Target, a fungal N-terminal domain-containing protein from Sordariales (possibly a single domain of it): METLEGLGLAANILQFCQAVGSFISQAHEIYRAGPAALGKVNDLRDISKDLHKMLSEMQRQDAQMKERHPTETSQLTLHNECLALLQDLTCSLDQLGLPENPGKRESIMIAFKTRWNRSKIEDLELRIASFRHQLVLGLLVTLR

Starting binder, a nanobody: EVQLVESGGGLVQAGGSLRLSCVASGIDISYNSMAWYRQPPGNERDWVATILINRAQYADSVKGRFTVSRDNAKNTLYLQMNSLEPEDTATYYCWDHVNFIWGQGTLVTVSS

Modelled complex:
Amino acid sequence: METLEGLGLAANILQFCQAVGSFISQAHEIYRAGPAALGKVNDLRDISKDLHKMLSEMQRQDAQMKERHPTETSQLTLHNECLALLQDLTCSLDQLGLPENPGKRESIMIAFKTRWNRSKIEDLELRIASFRHQLVLGLLVTLR
Amino acid sequence: EVQLVESGGGLVQAGGSLRLSCVASGIDISYNSMAWYRQPPGNERDWVATILINRAQYADSVKGRFTVSRDNAKNTLYLQMNSLEPEDTATYYCWDHVNFIWGQGTLVTVSS
Repeated sequence: METLEGLGLAANILQFCQAVGSFISQAHEIYRAGPAALGKVNDLRDISKDLHKMLSEMQRQDAQMKERHPTETSQLTLHNECLALLQDLTCSLDQLGLPENPGKRESIMIAFKTRWNRSKIEDLELRIASFRHQLVLGLLVTLR
Repeated sequence: EVQLVESGGGLVQAGGSLRLSCVASGIDISYNSMAWYRQPPGNERDWVATILINRAQYADSVKGRFTVSRDNAKNTLYLQMNSLEPEDTATYYCWDHVNFIWGQGTLVTVSS
């Protein structure tokens, strides 16, 4: 029971890391693409949609876990850190105005490059590596 | 049948207040990121505010004047708009980030 719950949380954290990894990859592509970056608006929309779906699922799980387990655990701590990062990332993407505004592609790309410079992308990469490391260590402890 | 329905729009004098509602049907929005957008006459839709479970964000142009909230028991999203200015004149739309659906919109007109 507890191990199956822990595996479900771990799966969601892994999916979170993969989705943020896709965002990081697209951010690098946007910087590399130069004038062709305007075509990446649809890719940003797709990533934003995927991140919001994951946020909805993680928030649902968070409410269920806190209802059943009111005391904090180490797995809940990692879940909360990922949730906070996901909230920050989705809020940053929301400020771009991505849904159904095709006339704003240039302003969206300018806003993206302003908000997501190389230093911020590198910081995000380090955070994801840390989450993957903590996930692996947590799974080894749980599955033993 | 899934839909978002906005209400509460109308004509108001500058400096006045309005409260918009967005009622969801056929879906549960309790854990979804929800947003308000507005479309001024002759312009494209602009982001106004986003609400998550435990936080909200606002466009700089409305920060301090508008407050977004939700009532999960009523499956309803709200936008409280205070200190309204003529520049706030627009059709206001509710948006569900998860299901990718818009409401039909409610018109707000702010007279000087």

The site lay mainly on the target's helices, from Lys49 to Ala63 and from Gln87 to Asp94, and extended into the loop from Pro99 to Lys104. The nanobody's CDR1 faced the first stretch, CDR2 mostly faced the second, CDR3 reached across the site, and framework residues met the loop. Numbering is sequential along each chain and follows no antibody scheme.

All structures and binding effects here were computed, and none has been tested experimentally. Each step was compared with the reference, the best design up to that point, initially the starting nanobody.

## Step 1: CDR1 and position 52

Swapping in Tyr31→Arg/Asn32→Val/Ser33→Tyr/Leu52→Gly gave a far weaker predicted binder, with no reliable pose. In the reference, binder Tyr31 lay against target Gln59, Arg60 and Ala63, while binder Asn32 and Ser33 hydrogen-bonded to target Ser56 and His52, respectively. Binder Leu52 touched target Leu55 and Gln87. Glycine offers no side chain for such packing and valine none for hydrogen bonding, but no single cause could be isolated.

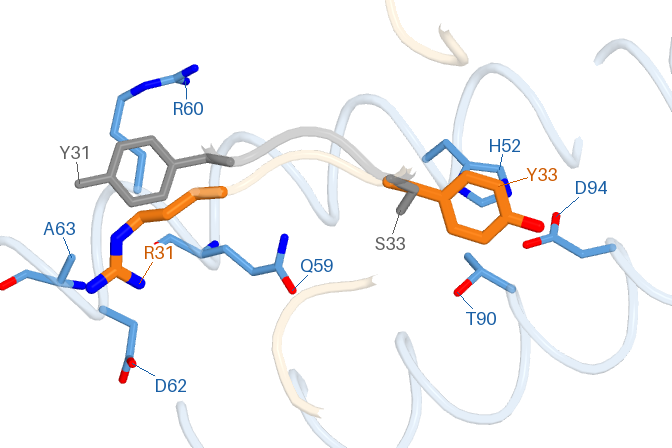
Tyr31→Arg and Ser33→Tyr, overlaid on the earlier pose near target His52, Gln59, Arg60 and Asp94, with old side chains gray, new ones orange and target residues blue. In every panel, a dashed line is a polar contact in that particular model; some don't hold up in repeat predictions, and the text doesn't count them.

## Step 2: Position 97

His97→Phe, in CDR3, left the binder about as potent as the reference in the prediction, and was not retained. Histidine had packed against target His52 and Asp94 and hydrogen-bonded to the aspartate. Phenylalanine gave up that bond but kept the packing and reached target Pro99. Binder Thr50 and Arg55 also lost hydrogen bonds, to target Asp94 and Gln87. Added nonpolar contact may have offset the polar losses.

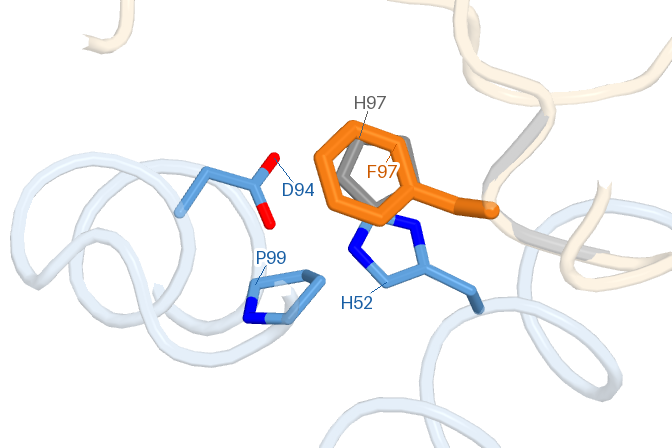
His97→Phe beside target His52, Asp94 and Pro99.

## Step 3: Position 57

In modeled binding, the Gln57→Tyr variant was essentially unchanged, so the reference stood. This CDR2 glutamine had rested on target Cys91, and the larger ring touched target Gln87 as well. Elsewhere, gains and losses seemed to cancel: the hydrogen bond to target Ser56, for example, passed from binder Asn32 to the backbone of binder Ser33.

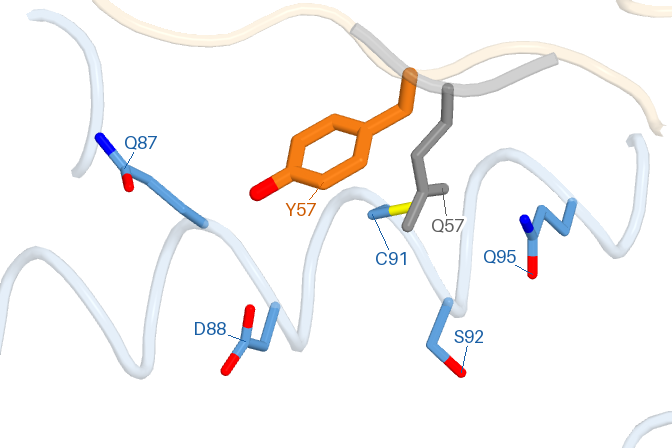
Gln57→Tyr near target Gln87 and Cys91.

## Step 4: CDR2 and CDR3

With Leu52→Phe/Arg55→Ser/Trp95→Leu/His97→Ala, the binder was predicted to be far weaker and could not be placed with confidence. Binder Arg55 had hydrogen-bonded to target Gln87 and formed a salt bridge with target Asp88, while binder Trp95 had covered target Pro99. Shrinking both, along with binder His97, plausibly stripped support from several parts of the site.

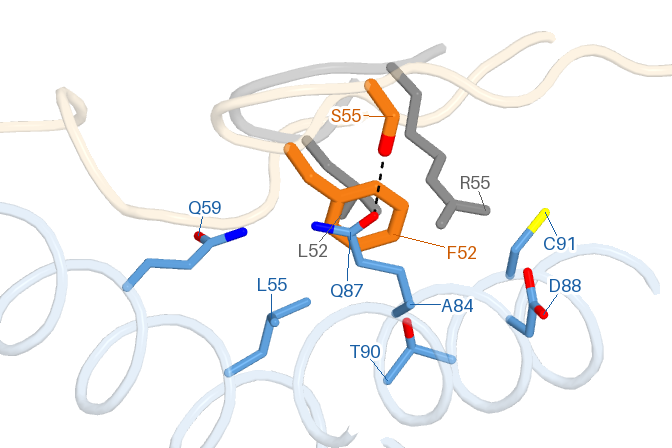
Leu52→Phe and Arg55→Ser near target Leu55, Gln87 and Asp88.

## Step 5: Positions 31, 50, 55 and 98

Tyr31→Arg/Thr50→Ile/Arg55→Lys/Val98→Leu was expected to render the binder much less potent, and yielded no dependable pose. Arginine brought positive charge to a position beside target Arg60, and isoleucine lacked the hydroxyl with which binder Thr50 had bonded to target Asp94. Either could have mattered. Lysine preserved the charge at binder position 55, and binder Val98 had only grazed the target.

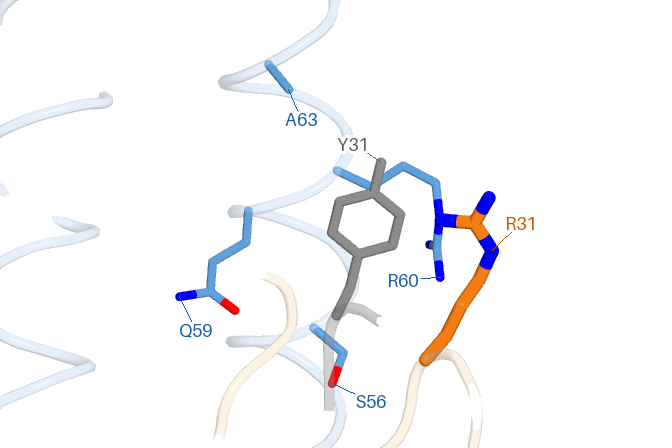
Tyr31→Arg near target Ser56, Gln59, Arg60 and Ala63.

## Step 6: Position 31

Predicted binding of the Tyr31→His variant was severely impaired, and its placement was uncertain. Tyrosine had hydrogen-bonded to target Ser56 and Gln59 through its backbone, which histidine shares. The loss therefore pointed to the side chain: a smaller, more polar ring was probably a poor cover for target Ala63 and the aliphatic stems of Gln59 and Arg60.

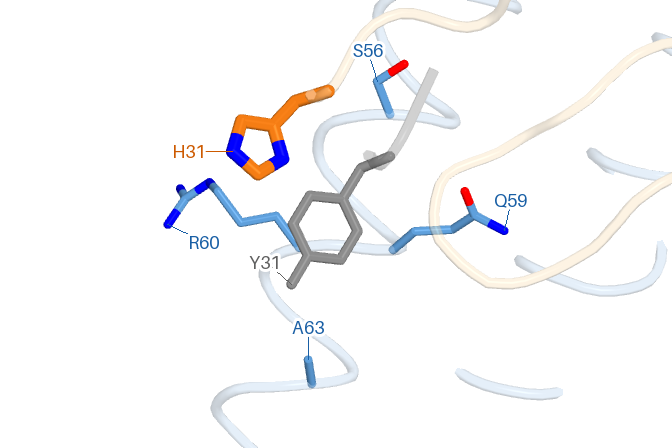
Tyr31→His near target Gln59, Arg60 and Ala63.

## Step 7: Positions 54 and 97

Introducing Asn54→Asp/His97→Glu produced a much weaker binder in the model, without a trustworthy pose. Binder Asn54 had hydrogen-bonded to target Gln87, and binder His97 to target Asp94. Both substitutions added carboxylates near a helix already bearing Asp88 and Asp94, so repulsion was a reasonable, though unproven, explanation.

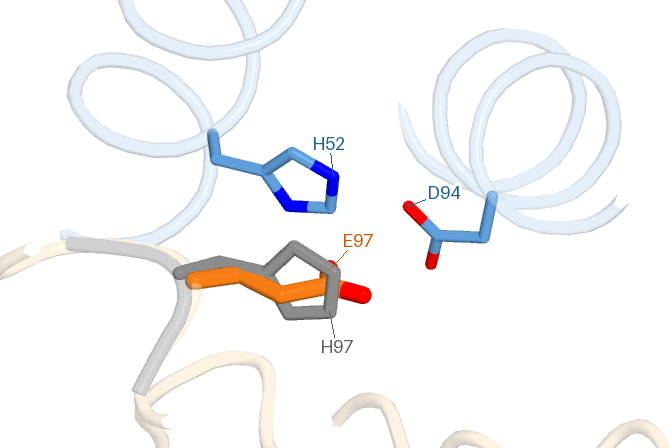
His97→Glu, overlaid on the earlier pose beside target His52 and Asp94.

## Step 8: Positions 31 and 57

Tyr31→Phe/Gln57→Lys left predicted potency level with the reference, and the pair was set aside. Phenylalanine reproduced the tyrosine's packing and backbone hydrogen bonds, suggesting that the hydroxyl was dispensable. Lysine rested on target Cys91 as glutamine had, another sign that binder position 57 accepted varied chemistry.

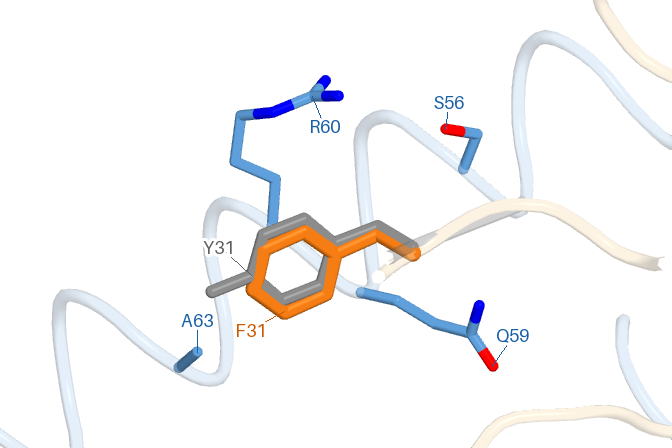
Tyr31→Phe beside target Ser56, Gln59, Arg60 and Ala63.

## Step 9: Positions 32, 52, 57 and 100

Computed binding of the Asn32→Ala/Leu52→Arg/Gln57→Trp/Phe100→Asn variant was greatly impaired, and no convincing pose emerged. Alanine could not supply the side-chain hydrogen bond to target Ser56, and arginine put a charge where leucine had met target Leu55. The binder residues touching target Cys91 and Lys49 changed too, leaving the cause unresolved.

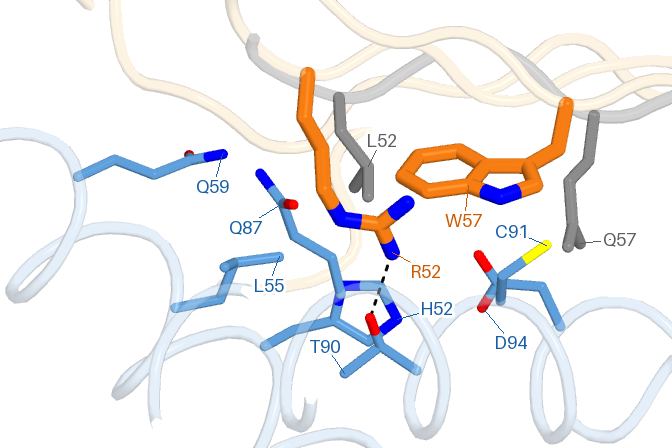
Leu52→Arg and Gln57→Trp near target Leu55, Gln87 and Cys91.

## Step 10: Positions 32 and 53

Swapping in Asn32→Asp/Ile53→Val gave a stronger predicted binder, which became the reference. Aspartate kept the hydrogen bond to target Ser56. Valine still packed against target Gln59 and added a backbone hydrogen bond to it, although binder Arg55 lost its bond to target Gln87. The shorter side chain may have let CDR2 settle closer, and the new negative charge may have suited a helix carrying Lys53 and Arg60. Neither substitution was tested alone.

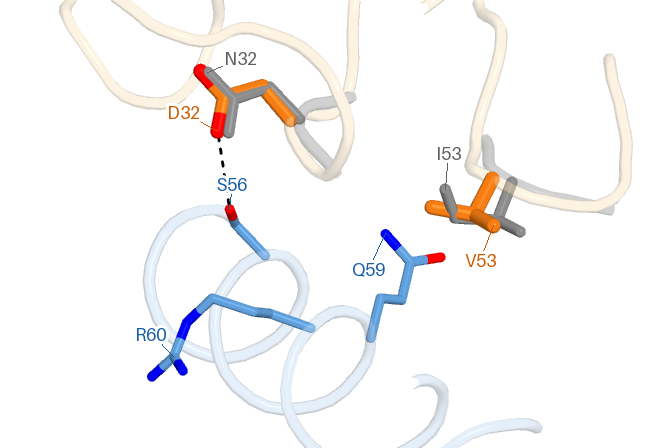
Ile53→Val and Asn32→Asp beside target Ser56, Gln59 and Arg60.

## Step 11: Position 97 revisited

His97→Phe rendered this binder less potent than the new reference in the prediction, and was dropped. The ring touched target His52 and Pro99, but lost the packing against target Asp94 as well as the hydrogen bond. In step 2 that packing had survived, which may explain the different outcomes.

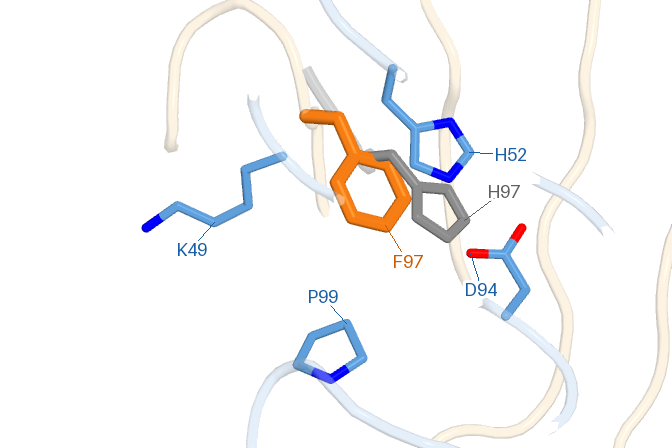
His97→Phe near target His52, Asp94 and Pro99.

## Step 12: CDR1 and CDR3

In predicted binding, the Ser30→Thr/Tyr31→Phe/His97→Phe/Phe100→Pro variant was improved, and all four substitutions were carried forward. Binder position 30 made no stable contact before or after, and Phe31 kept the tyrosine's interactions. Binder Phe97 now packed against target His52 and Asp94, and proline replaced phenylalanine against target Lys49.

These contacts did not account for the gain, especially as binder Ser33 stopped packing on target His52 and binder Val53 lost its backbone bond. Proline may have stiffened CDR3 in a useful shape.

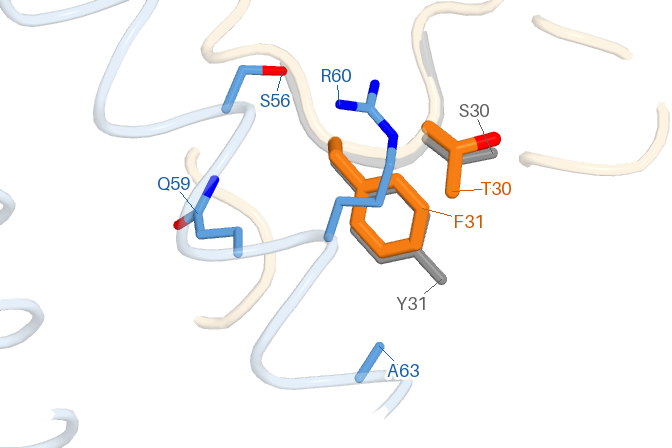
Tyr31→Phe and Ser30→Thr near target Ser56, Gln59, Arg60 and Ala63.

## Step 13: Positions 31, 32, 52 and 97

With Phe31→Met/Asp32→Asn/Leu52→Tyr/Phe97→Pro, the binder was expected to bind much like the reference, which stayed in place. Methionine still covered target Arg60 and Ala63, but no longer packed on Gln59 or bonded through its backbone to Ser56. Asparagine maintained its own bond to that serine. Tyrosine touched target Leu55 and hydrogen-bonded to the backbone of target Gln87, while proline kept contact with target His52 but not Asp94. These exchanges, with others in the framework, apparently balanced.

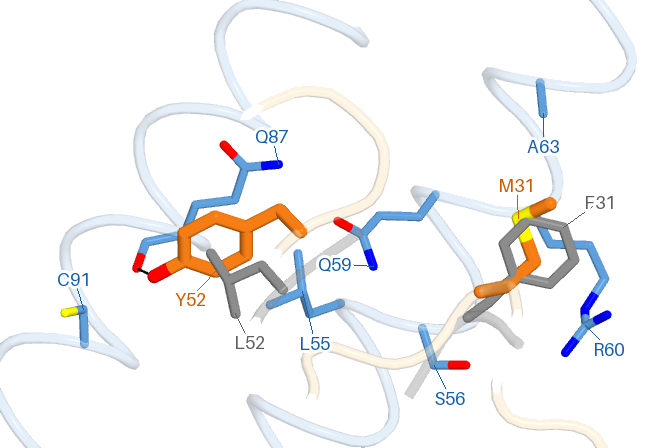
Phe31→Met and Leu52→Tyr near target Leu55, Arg60, Ala63 and Gln87.

## Step 14: Positions 32, 50, 97 and 98

Asp32→His/Thr50→Asn/Phe97→Leu/Val98→Arg made the binder far less potent in the model and left its pose undetermined. Binder Val98 had packed against target Lys53, where arginine risked repulsion. Histidine replaced the compact partner of target Ser56, and leucine removed the ring from target His52 and Asp94. Binder Thr50 had been only marginally engaged. The individual effects could not be separated.

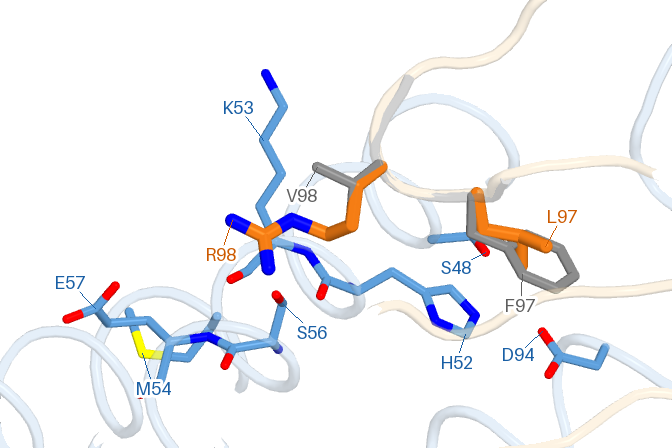
Phe97→Leu and Val98→Arg, overlaid on the earlier pose near target His52, Lys53 and Asp94.

## Step 15: Position 33

Predicted binding of the Ser33→Lys variant was improved, and it became the reference. Serine had hydrogen-bonded to target His52. Lysine instead laid its chain against that ring and reached the other helix, hydrogen-bonding to target Thr90 and forming a salt bridge with target Asp94. It probably supplied the polar partner that the aspartate had lost with binder His97. Some contacts elsewhere were exchanged, but the gain could be assigned to this lone substitution.

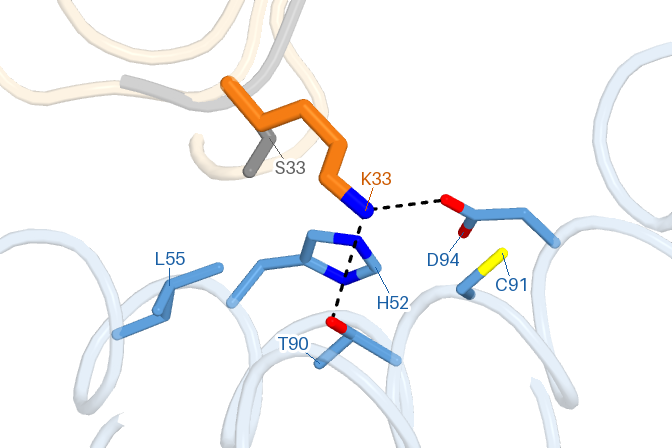
Ser33→Lys among target His52, Thr90 and Asp94.

## What the target favored

The best design overall came from step 15: EVQLVESGGGLVQAGGSLRLSCVASGIDITFDKMAWYRQPPGNERDWVATILVNRAQYADSVKGRFTVSRDNAKNTLYLQMNSLEPEDTATYYCWDFVNPIWGQGTLVTVSS

It carried Ser30→Thr/Tyr31→Phe/Asn32→Asp/Ser33→Lys/Ile53→Val/His97→Phe/Phe100→Pro, had a confidently modeled interface, and was predicted to bind far better than the starting nanobody.

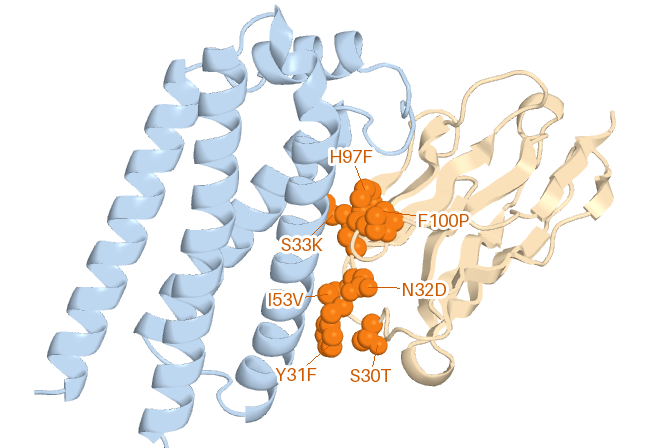
The final complex, with the target pale blue, the binder pale orange and side chains that differ from the start as orange spheres.

The predictions favored a CDR1 with a large, mostly nonpolar side chain at position 31 over target Gln59, Arg60 and Ala63, a compact hydrogen-bonding residue at 32 for target Ser56, and lysine at 33 reaching target Thr90 and Asp94. Around this core, binder Leu52 and Val53 packed on target Leu55 and Gln59, while binder Phe97, Val98 and Pro100 covered target His52, Lys53 and Lys49. The benefit of Phe97 depended on its surroundings. The binder's aromatic Tyr37, Trp95 and Trp102 met target Pro99, and binder Glu44 paired with target Lys104.

The clearest thing to avoid was histidine at binder position 31. Arginine at 31, 52 or 98, acidic residues at 54 and 97, and smaller side chains at 55 and 95 were also disfavored, though only in combinations. Overall, the models preferred nonpolar cover along the helices and a positive charge within reach of target Asp94.